# A nanobody against a bacterial DUF5615 protein

The surface this nanobody covers combines a helical face with neighboring strands and loops, mixing hydrophobic and charged side chains. It belongs to a bacterial DUF5615 domain-containing protein. Every complex here is a computed model, and every binding outcome is a prediction rather than a measurement.

Target sequence: MASVGHDVVWAGDWPEDPGDEIILARAYDDRGILVTLDKDFGELAVFRGSPHCGILRLVDFRASQQAAVCVQVLRKHADELAAGAIITAEPGILRIRNPHHPPS

Starting nanobody: EVQLLESGGGLVQAGDSLRLSCAASGRLFSSSAMGWFRQAPGKEREFVAAITSRDGNTYYADSVKGRFTISRDNAKNTVYLQMNSLKPEDTAIYYCAAARYFPKKFYGAIELYEYWGQGTQVTVSS

Co-folded model of the target and the binder:
């Protein structure tokens, strides 16, 4: 019986930055939503087809704001993230990219 | 509806030990990092300890490191706080808390913790 959950992985948890592809693969293995401060995190790897369980980017927030913003977005949008959405949060702006829009 | 219930508080003397328990609903327990906070009279609620659900990593406030141990029993859906070498400064209401989303960079931030118990009083006399 498989347990289903949504762990949250911080992109800066590694002592040395192993690169976006390795971080994404590790978060995917854990079925974790990846949180990062890098607005461009994972763009090339995702374009190349790397799987993920959601990416949340926190951009231009002060350090004192980051915990609150992170959990506010996660509480509202964790299901979308777990389905593969990429969300970029900036002060006053939330951008959501869903994984499954048909081509034009 | 109550999803977290603390027990095990009481009055003890400095140097004594005490173990707090927090019973959680199975769904909340299995998907959440569990933590303990405390609030002394006239002070803000402060982080004490946390334990993650999947890998069991533990985190402690500096003021309790080496004296307190957090653990979890997945079969009983219960988290424990073993408090050794208690000091009068440990006197507080102790709250069990749960965080469904636990970016570990923010482990002590009260904002992470979404669910809270009612609290249990611990009083340490000199």

Numbering runs sequentially along each chain, without an antibody scheme. Substitutions always belong to the binder, and each trial is compared with the incumbent, the best design so far.

## Trial 1: p.Ser30Ala and p.Ser31Met

Real talk: is this pair bad news for predicted binding?

Result: No, good news: predicted binding rises. Neither CDR1 serine has a steady target contact. Ala30 makes none either, but the longer Met31 grazes target Val4, and binder Arg54, already paired with target Asp7, gains a salt bridge to Asp30. The benefit may be partly indirect. Both substitutions carry forward.

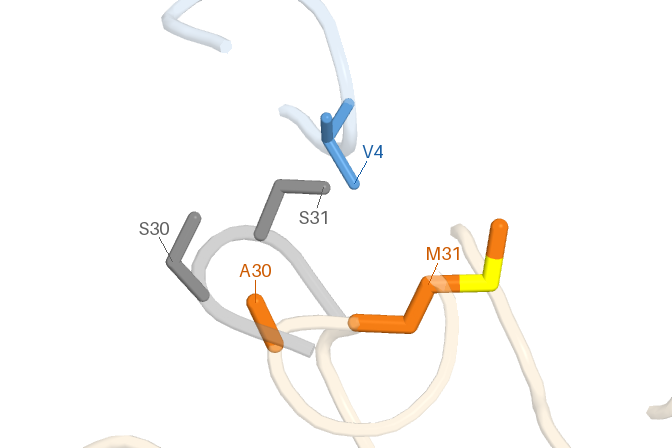
Positions p.Ser30Ala and p.Ser31Met near target Val4, with old side chains gray, new ones orange and target residues blue. Each close-up shows one of several predicted models, with close polar atoms joined by dashes; some don't hold up in repeat predictions, and the text doesn't count them.

## Trial 2: p.Arg54Lys and p.Leu112Ala

Does this variant hold the target more tightly?

Result: Seemingly not; its modeled grip loosens greatly. In CDR2, lysine keeps the bridge to target Asp7 but loses Asp30. In CDR3, alanine only brushes target Val71, where leucine packed, and binder Tyr101 loses target Val8. Thinner packing and the lost bridge could both contribute.

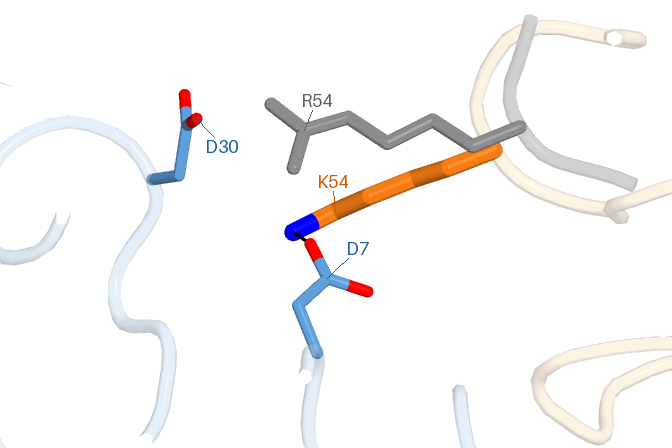
The p.Arg54Lys site with target Asp7 and Asp30.

## Trial 3: p.Lys105Leu and p.Glu111Phe

Quick sanity check: gain, loss or wash?

Result: A large predicted loss, with no reliable pose. In the incumbent's CDR3, Lys105 rests on target Trp10, while Glu111 packs against Ala68 and makes a backbone hydrogen bond to Arg75. Two hydrophobic replacements may disturb how this loop sits.

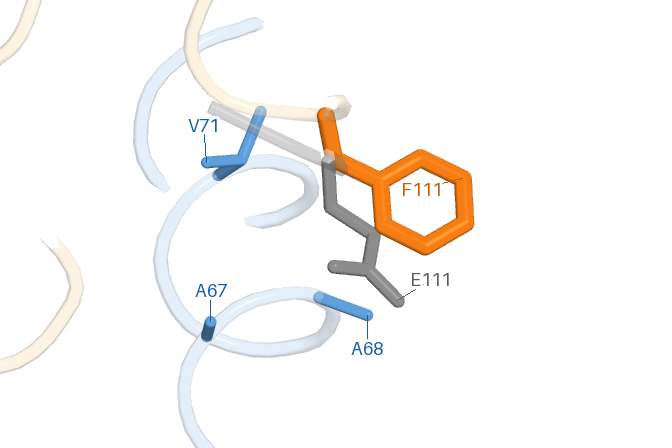
The p.Glu111Phe site with target Ala67, Ala68 and Val71.

## Trial 4: p.Arg54Leu and p.Tyr101Asp

True or false: these substitutions would cost some binding.

Result: True; predicted binding falls sharply, and the placement becomes uncertain. Leucine cannot form Arg54's salt bridges. Aspartate puts a small, charged group where CDR3's Tyr101 lies against target Val8, Leu74, Arg75 and Ala78, probably a poor match for that largely hydrophobic patch.

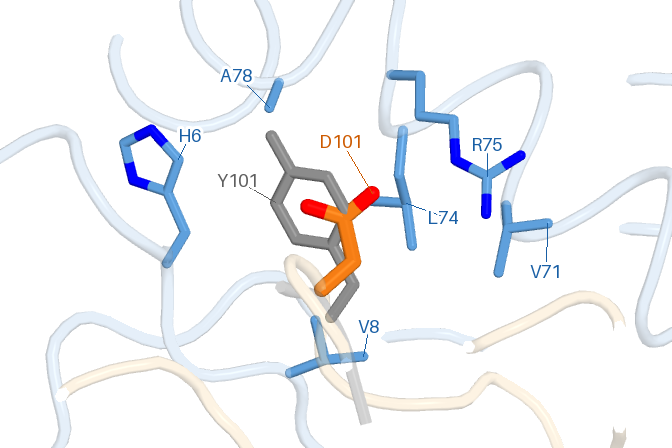
The p.Tyr101Asp variant, overlaid on the incumbent's pose, near target Val8, Leu74, Arg75 and Ala78.

## Trial 5: p.Arg27Tyr and p.Tyr113Leu

Is this pair bad news for binding?

Result: Yes, predicted binding suffers badly, and no dependable pose emerges. CDR1's Arg27 only skims target Val4, and CDR3's Tyr113 has no steady target contact, so the contacts do not explain the loss.

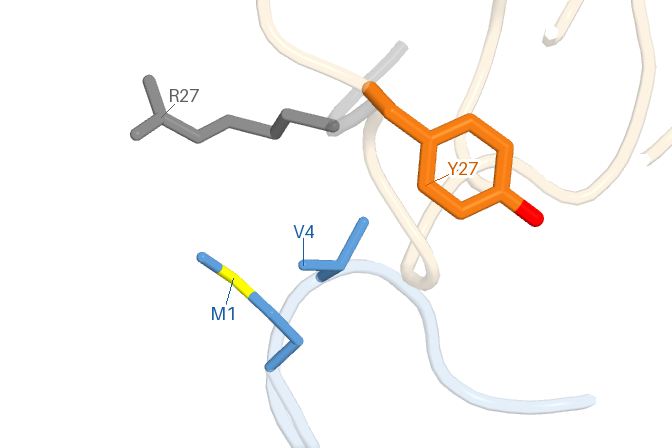
The p.Arg27Tyr variant, overlaid on the incumbent's pose, near target Met1 and Val4.

## Trial 6: p.Lys105Leu and p.Phe106His

Does this version take a firmer hold?

Result: Seemingly not; the predicted hold is far weaker, and the pose is unresolved. Besides changing the lysine on target Trp10, it replaces the CDR3 phenylalanine lying against target Gln66, Ala67 and Cys70. Smaller, more polar histidine may suit that surface poorly, though p.Lys105Leu could be responsible.

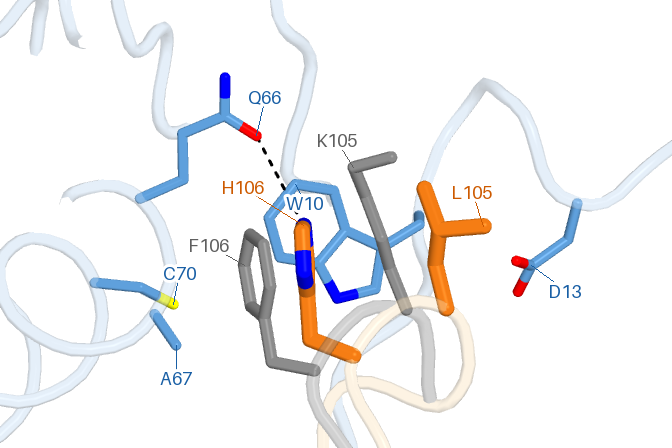
The p.Lys105Leu and p.Phe106His sites with target Trp10, Gln66, Ala67 and Cys70.

## Trial 7: p.Arg27Leu and p.Arg54Ser

Quick check: gain, loss or wash?

Result: Loss, and the predicted drop is large. Ser54 offers target Asp7 a hydrogen bond in place of arginine's salt bridges, and Leu27 loses the light touch on Val4. Binder Leu28 and Met31 gain packing on target Val4 and Gly5, respectively, apparently too little to compensate.

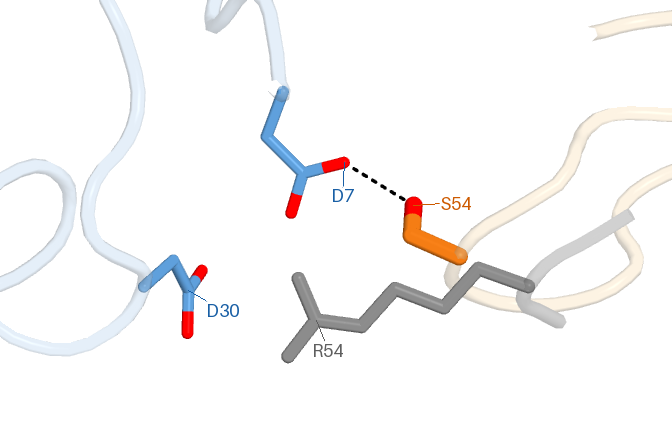
The p.Arg54Ser site with target Asp7 and Asp30.

## Trial 8: p.Arg27Ala and p.Tyr101Arg

True or false: this pair would weaken binding.

Result: True; much of the predicted binding is lost, along with any clear pose. Arg27 makes little contact to begin with. Replacing Tyr101 removes a ring from the hydrophobic patch and introduces positive charge near target Arg75, plausibly the greater problem.

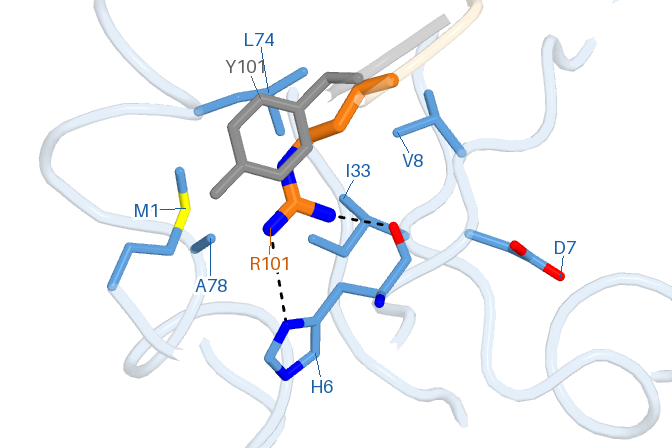
The p.Tyr101Arg site with target His6, Val8, Leu74 and Ala78.

## Trial 9: p.Arg54Gly and p.Arg100Trp

Are these substitutions bad news?

Result: Yes, predicted binding suffers heavily, and the model cannot place the binder confidently. CDR3's Arg100 sits near the like-charged target Arg75, so replacing it could relieve repulsion. Any relief may be outweighed by tryptophan's bulk or the loss of Arg54's side chain.

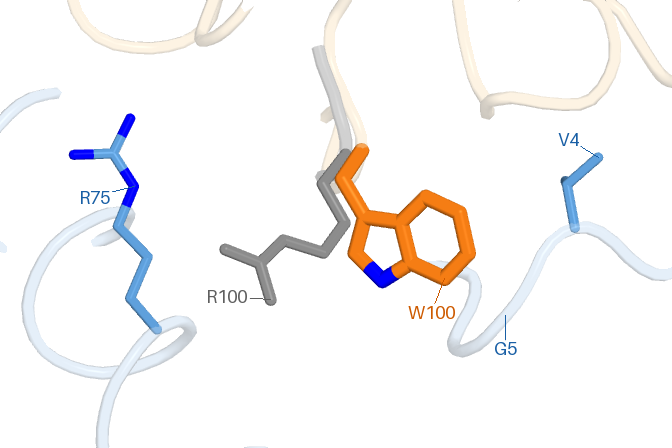
The p.Arg100Trp site with target Val4, Gly5 and Arg75.

## Trial 10: p.Tyr101Phe and p.Glu114Ala

Does this variant cling more tightly?

Result: Seemingly not; its predicted grip is much looser, with no trustworthy pose. Phenylalanine keeps the ring and drops only a hydroxyl. Alanine removes the acid through which CDR3's Glu114 pairs with target Arg75, making it the likelier cause.

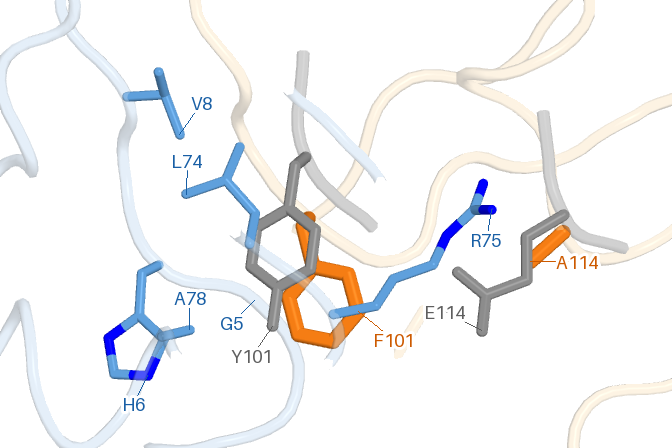
The p.Tyr101Phe and p.Glu114Ala variant, overlaid on the incumbent's pose, near target Val8, Leu74 and Arg75.

## Trial 11: p.Arg54Lys and p.Phe106Leu

Sanity check on this pair: gain, loss or wash?

Result: A steep predicted loss, without a settled pose. Lysine preserves the charge but lacks arginine's broad, forked tip for engaging target Asp7 and Asp30. Leucine offers Gln66, Ala67 and Cys70 less surface than phenylalanine. Either change could matter.

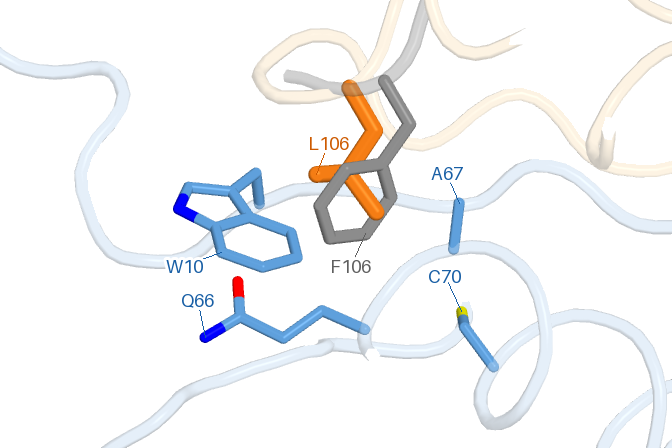
The p.Phe106Leu site with target Trp10, Gln66, Ala67 and Cys70.

## Trial 12: p.Arg54Tyr and p.Leu112Val

True or false: these changes would cost binding.

Result: False; predicted binding stays about the same. Tyr54 merely grazes target Ser3, Asp7 and Asp30. Val112 keeps the packing on Val71 and adds a backbone hydrogen bond to Arg75. Binder Pro103 and Phe106 gain target Val71 and Trp10, respectively, while Tyr101 loses Val8. The gains may offset the missing salt bridges. The incumbent stays.

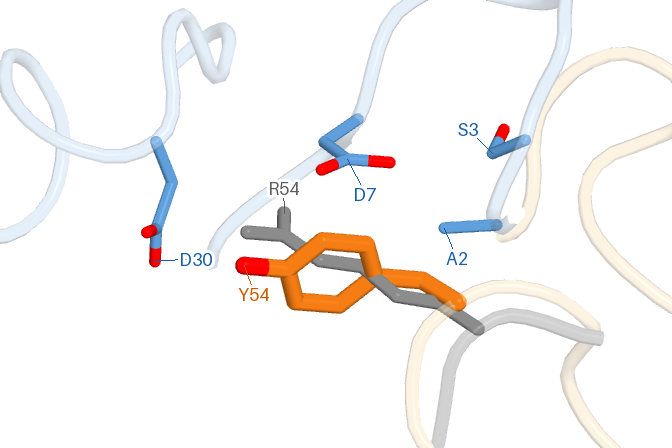
The p.Arg54Tyr site with target Ser3, Asp7 and Asp30.

## Trial 13: p.Tyr101Phe and p.Phe106Trp

Real talk: is this pair bad news?

Result: No, good news: predicted binding rises greatly. Phe101 keeps tyrosine's contacts and adds target His6. Trp106 keeps Gln66, Ala67 and Cys70 and extends to target Val35, Leu37 and Leu58. Its larger ring system probably fills hydrophobic space that phenylalanine left open, though neither substitution is tested alone. Both carry forward.

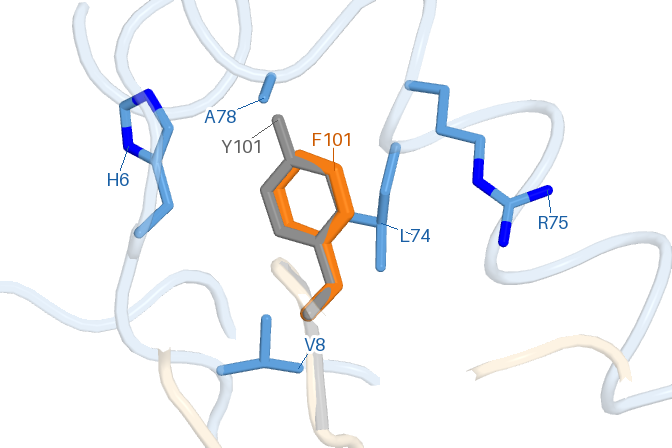
The p.Tyr101Phe site with target His6, Val8, Leu74, Arg75 and Ala78.

## Trial 14: p.Phe101Leu and p.Glu114Asp

Does this variant grip more tightly?

Result: Seemingly not; the modeled grip slackens considerably. Leu101 retains target His6, Val8 and Leu74 but loses Arg75 and Ala78. The shorter Asp114 still forms the salt bridge to Arg75 but no longer packs against it. Reach appears to matter alongside chemical class.

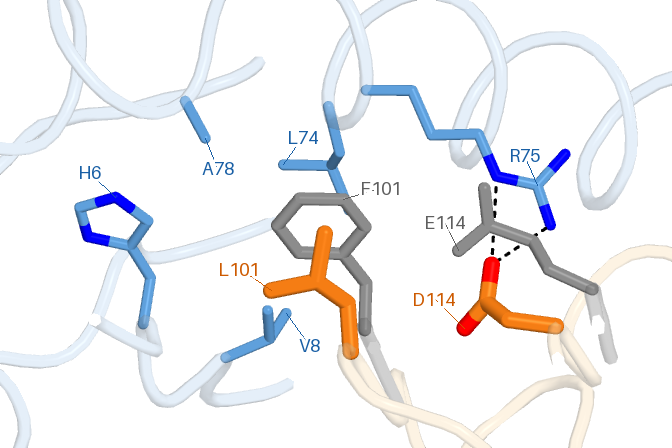
The p.Phe101Leu and p.Glu114Asp sites with target Val8, Leu74, Arg75 and Ala78.

## Trial 15: p.Ser53Asn and p.Lys104Thr

Quick check on these two: gain, loss or wash?

Result: A predicted gain. In CDR2, Asn53 brushes target Ser3, where serine had no steady contact. In CDR3, Thr104 trades lysine's salt bridge to target Asp13, and its packing there and on Trp10, for a hydrogen bond to Asp13. Binder Ala30 now packs on target Val4 with a backbone-to-backbone hydrogen bond, and Lys105 reaches Leu37, suggesting a better overall fit. Both substitutions carry forward.

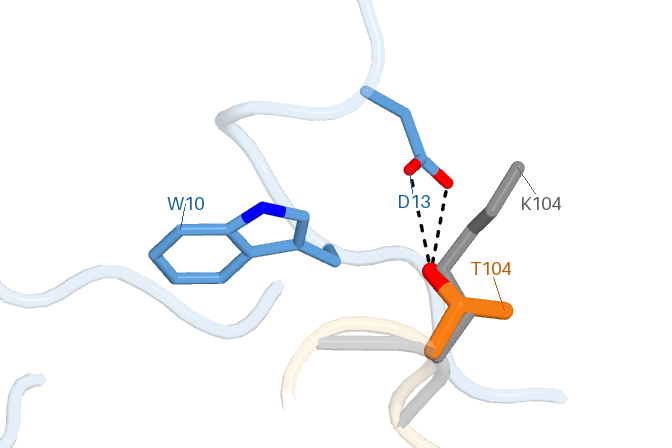
The p.Lys104Thr site with target Trp10 and Asp13.

## Trial 16: p.Arg100Gly and p.Tyr113Arg

True or false: this pair would sacrifice binding.

Result: True; predicted binding drops steeply, and the pose is in doubt. Glycine removes a like charge near target Arg75, and Tyr113 has no steady target contact to lose. Contacts leave this unexplained; perhaps these residues support CDR3's shape.

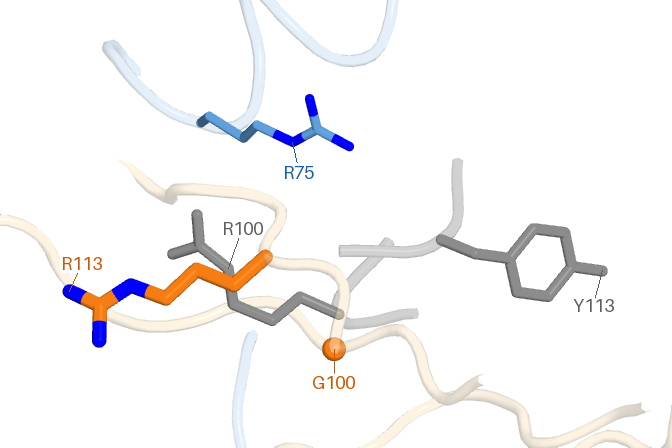
The p.Arg100Gly and p.Tyr113Arg variant, overlaid on the incumbent's pose, near target Arg75.

## Trial 17: p.Arg100Leu and p.Lys105Ser

Do these substitutions spell bad news?

Result: Yes, predicted binding suffers severely, with no convincing placement. Serine is probably too short to reproduce Lys105's packing on target Trp10 and Leu37. Removing Arg100's charge again fails to yield a better design.

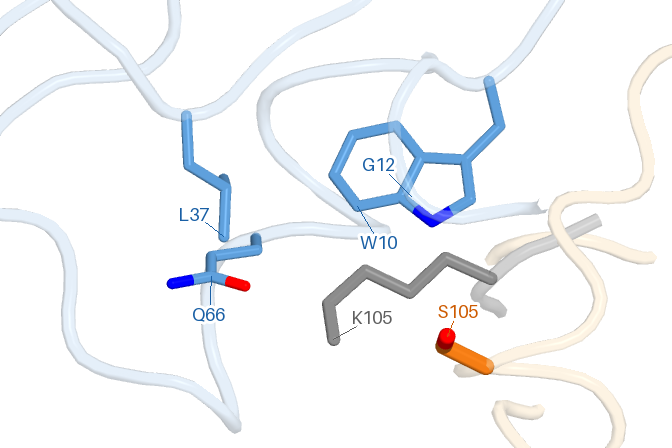
The p.Lys105Ser site with target Trp10, Leu37 and Gln66.

## Trial 18: p.Arg100Met and p.Phe102Asp

Does this version hold on more firmly?

Result: Seemingly not; its predicted hold weakens greatly, and its position is unclear. Methionine is long like arginine but uncharged. CDR3's Phe102 only skims target Val8, so lost contact explains little, although an acid near target Asp7 might be unwelcome.

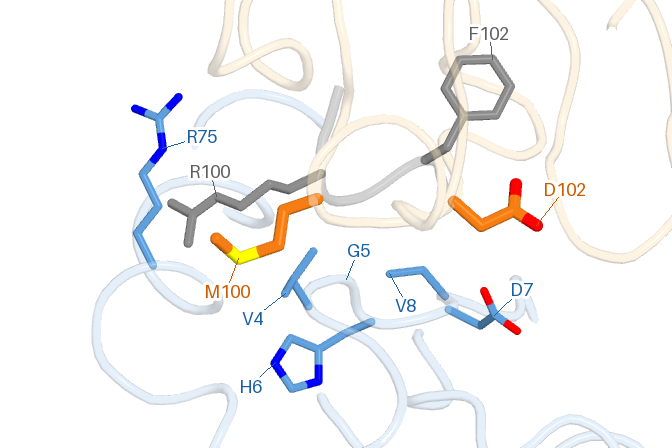
The p.Arg100Met and p.Phe102Asp sites with target Asp7, Val8 and Arg75.

## Trial 19: p.Lys105Met and p.Glu114Trp

Sanity check: gain, loss or wash?

Result: A large predicted loss. Met105 preserves the packing on target Trp10 and Leu37. Trp114 lies against Val71 and Arg75 but cannot form a salt bridge, and target Arg75 also loses binder Phe101's packing and Glu111's backbone hydrogen bond. That disruption is the likelier explanation.

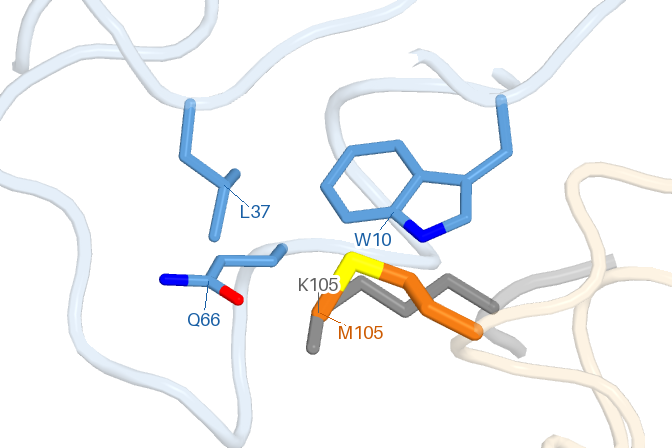
The p.Lys105Met site with target Trp10, Leu37 and Gln66.

## What this target wants from a binder

The best design comes from trial 15 and carries p.Ser30Ala, p.Ser31Met, p.Ser53Asn, p.Tyr101Phe, p.Lys104Thr and p.Phe106Trp. Its modeled interface is confident, and its predicted binding is far better than the starting design's.

Final nanobody: EVQLLESGGGLVQAGDSLRLSCAASGRLFAMSAMGWFRQAPGKEREFVAAITNRDGNTYYADSVKGRFTISRDNAKNTVYLQMNSLKPEDTAIYYCAAARFFPTKWYGAIELYEYWGQGTQVTVSS

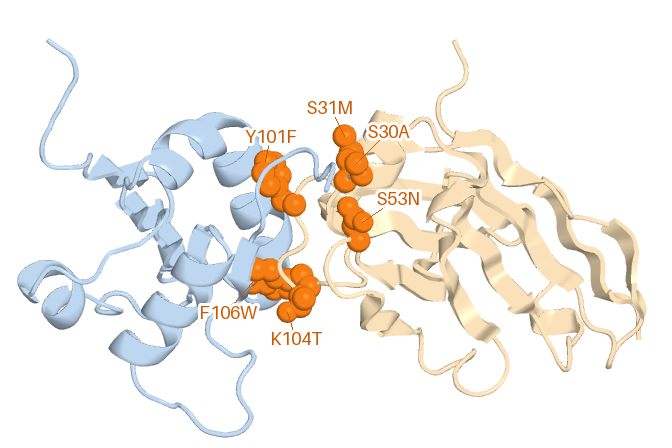
The whole final complex, with the target pale blue, the binder pale orange and side chains that differ from the start as orange spheres.

Since substitutions come in pairs, single-position preferences are inferences. The predictions favor aromatic anchors in CDR3: Phe101 across target His6, Val8, Leu74, Arg75 and Ala78, and Trp106 reaching Val35, Leu37 and Leu58. They also favor binder Glu114 pairing with target Arg75, a long side chain at 105 against Trp10, and leucine or possibly valine at 112 against Val71. Binder Pro103 and Glu111 add packing on target Cys70 and Ala68, respectively.

At the edges, they favor binder Ala30 against target Val4, Thr104 hydrogen bonding to Asp13, and Arg54 bridging Asp7 and Asp30, although Tyr54 is tolerated alongside Val112.

They argue against shrinking or charging the aromatic anchors, and against shortening or removing the acid at 114. They also give no support to replacing binder Arg27, Arg100, Phe102 or Tyr113: despite their sparse or unfavorable-looking contacts, every variant that changes one is predicted to bind far worse.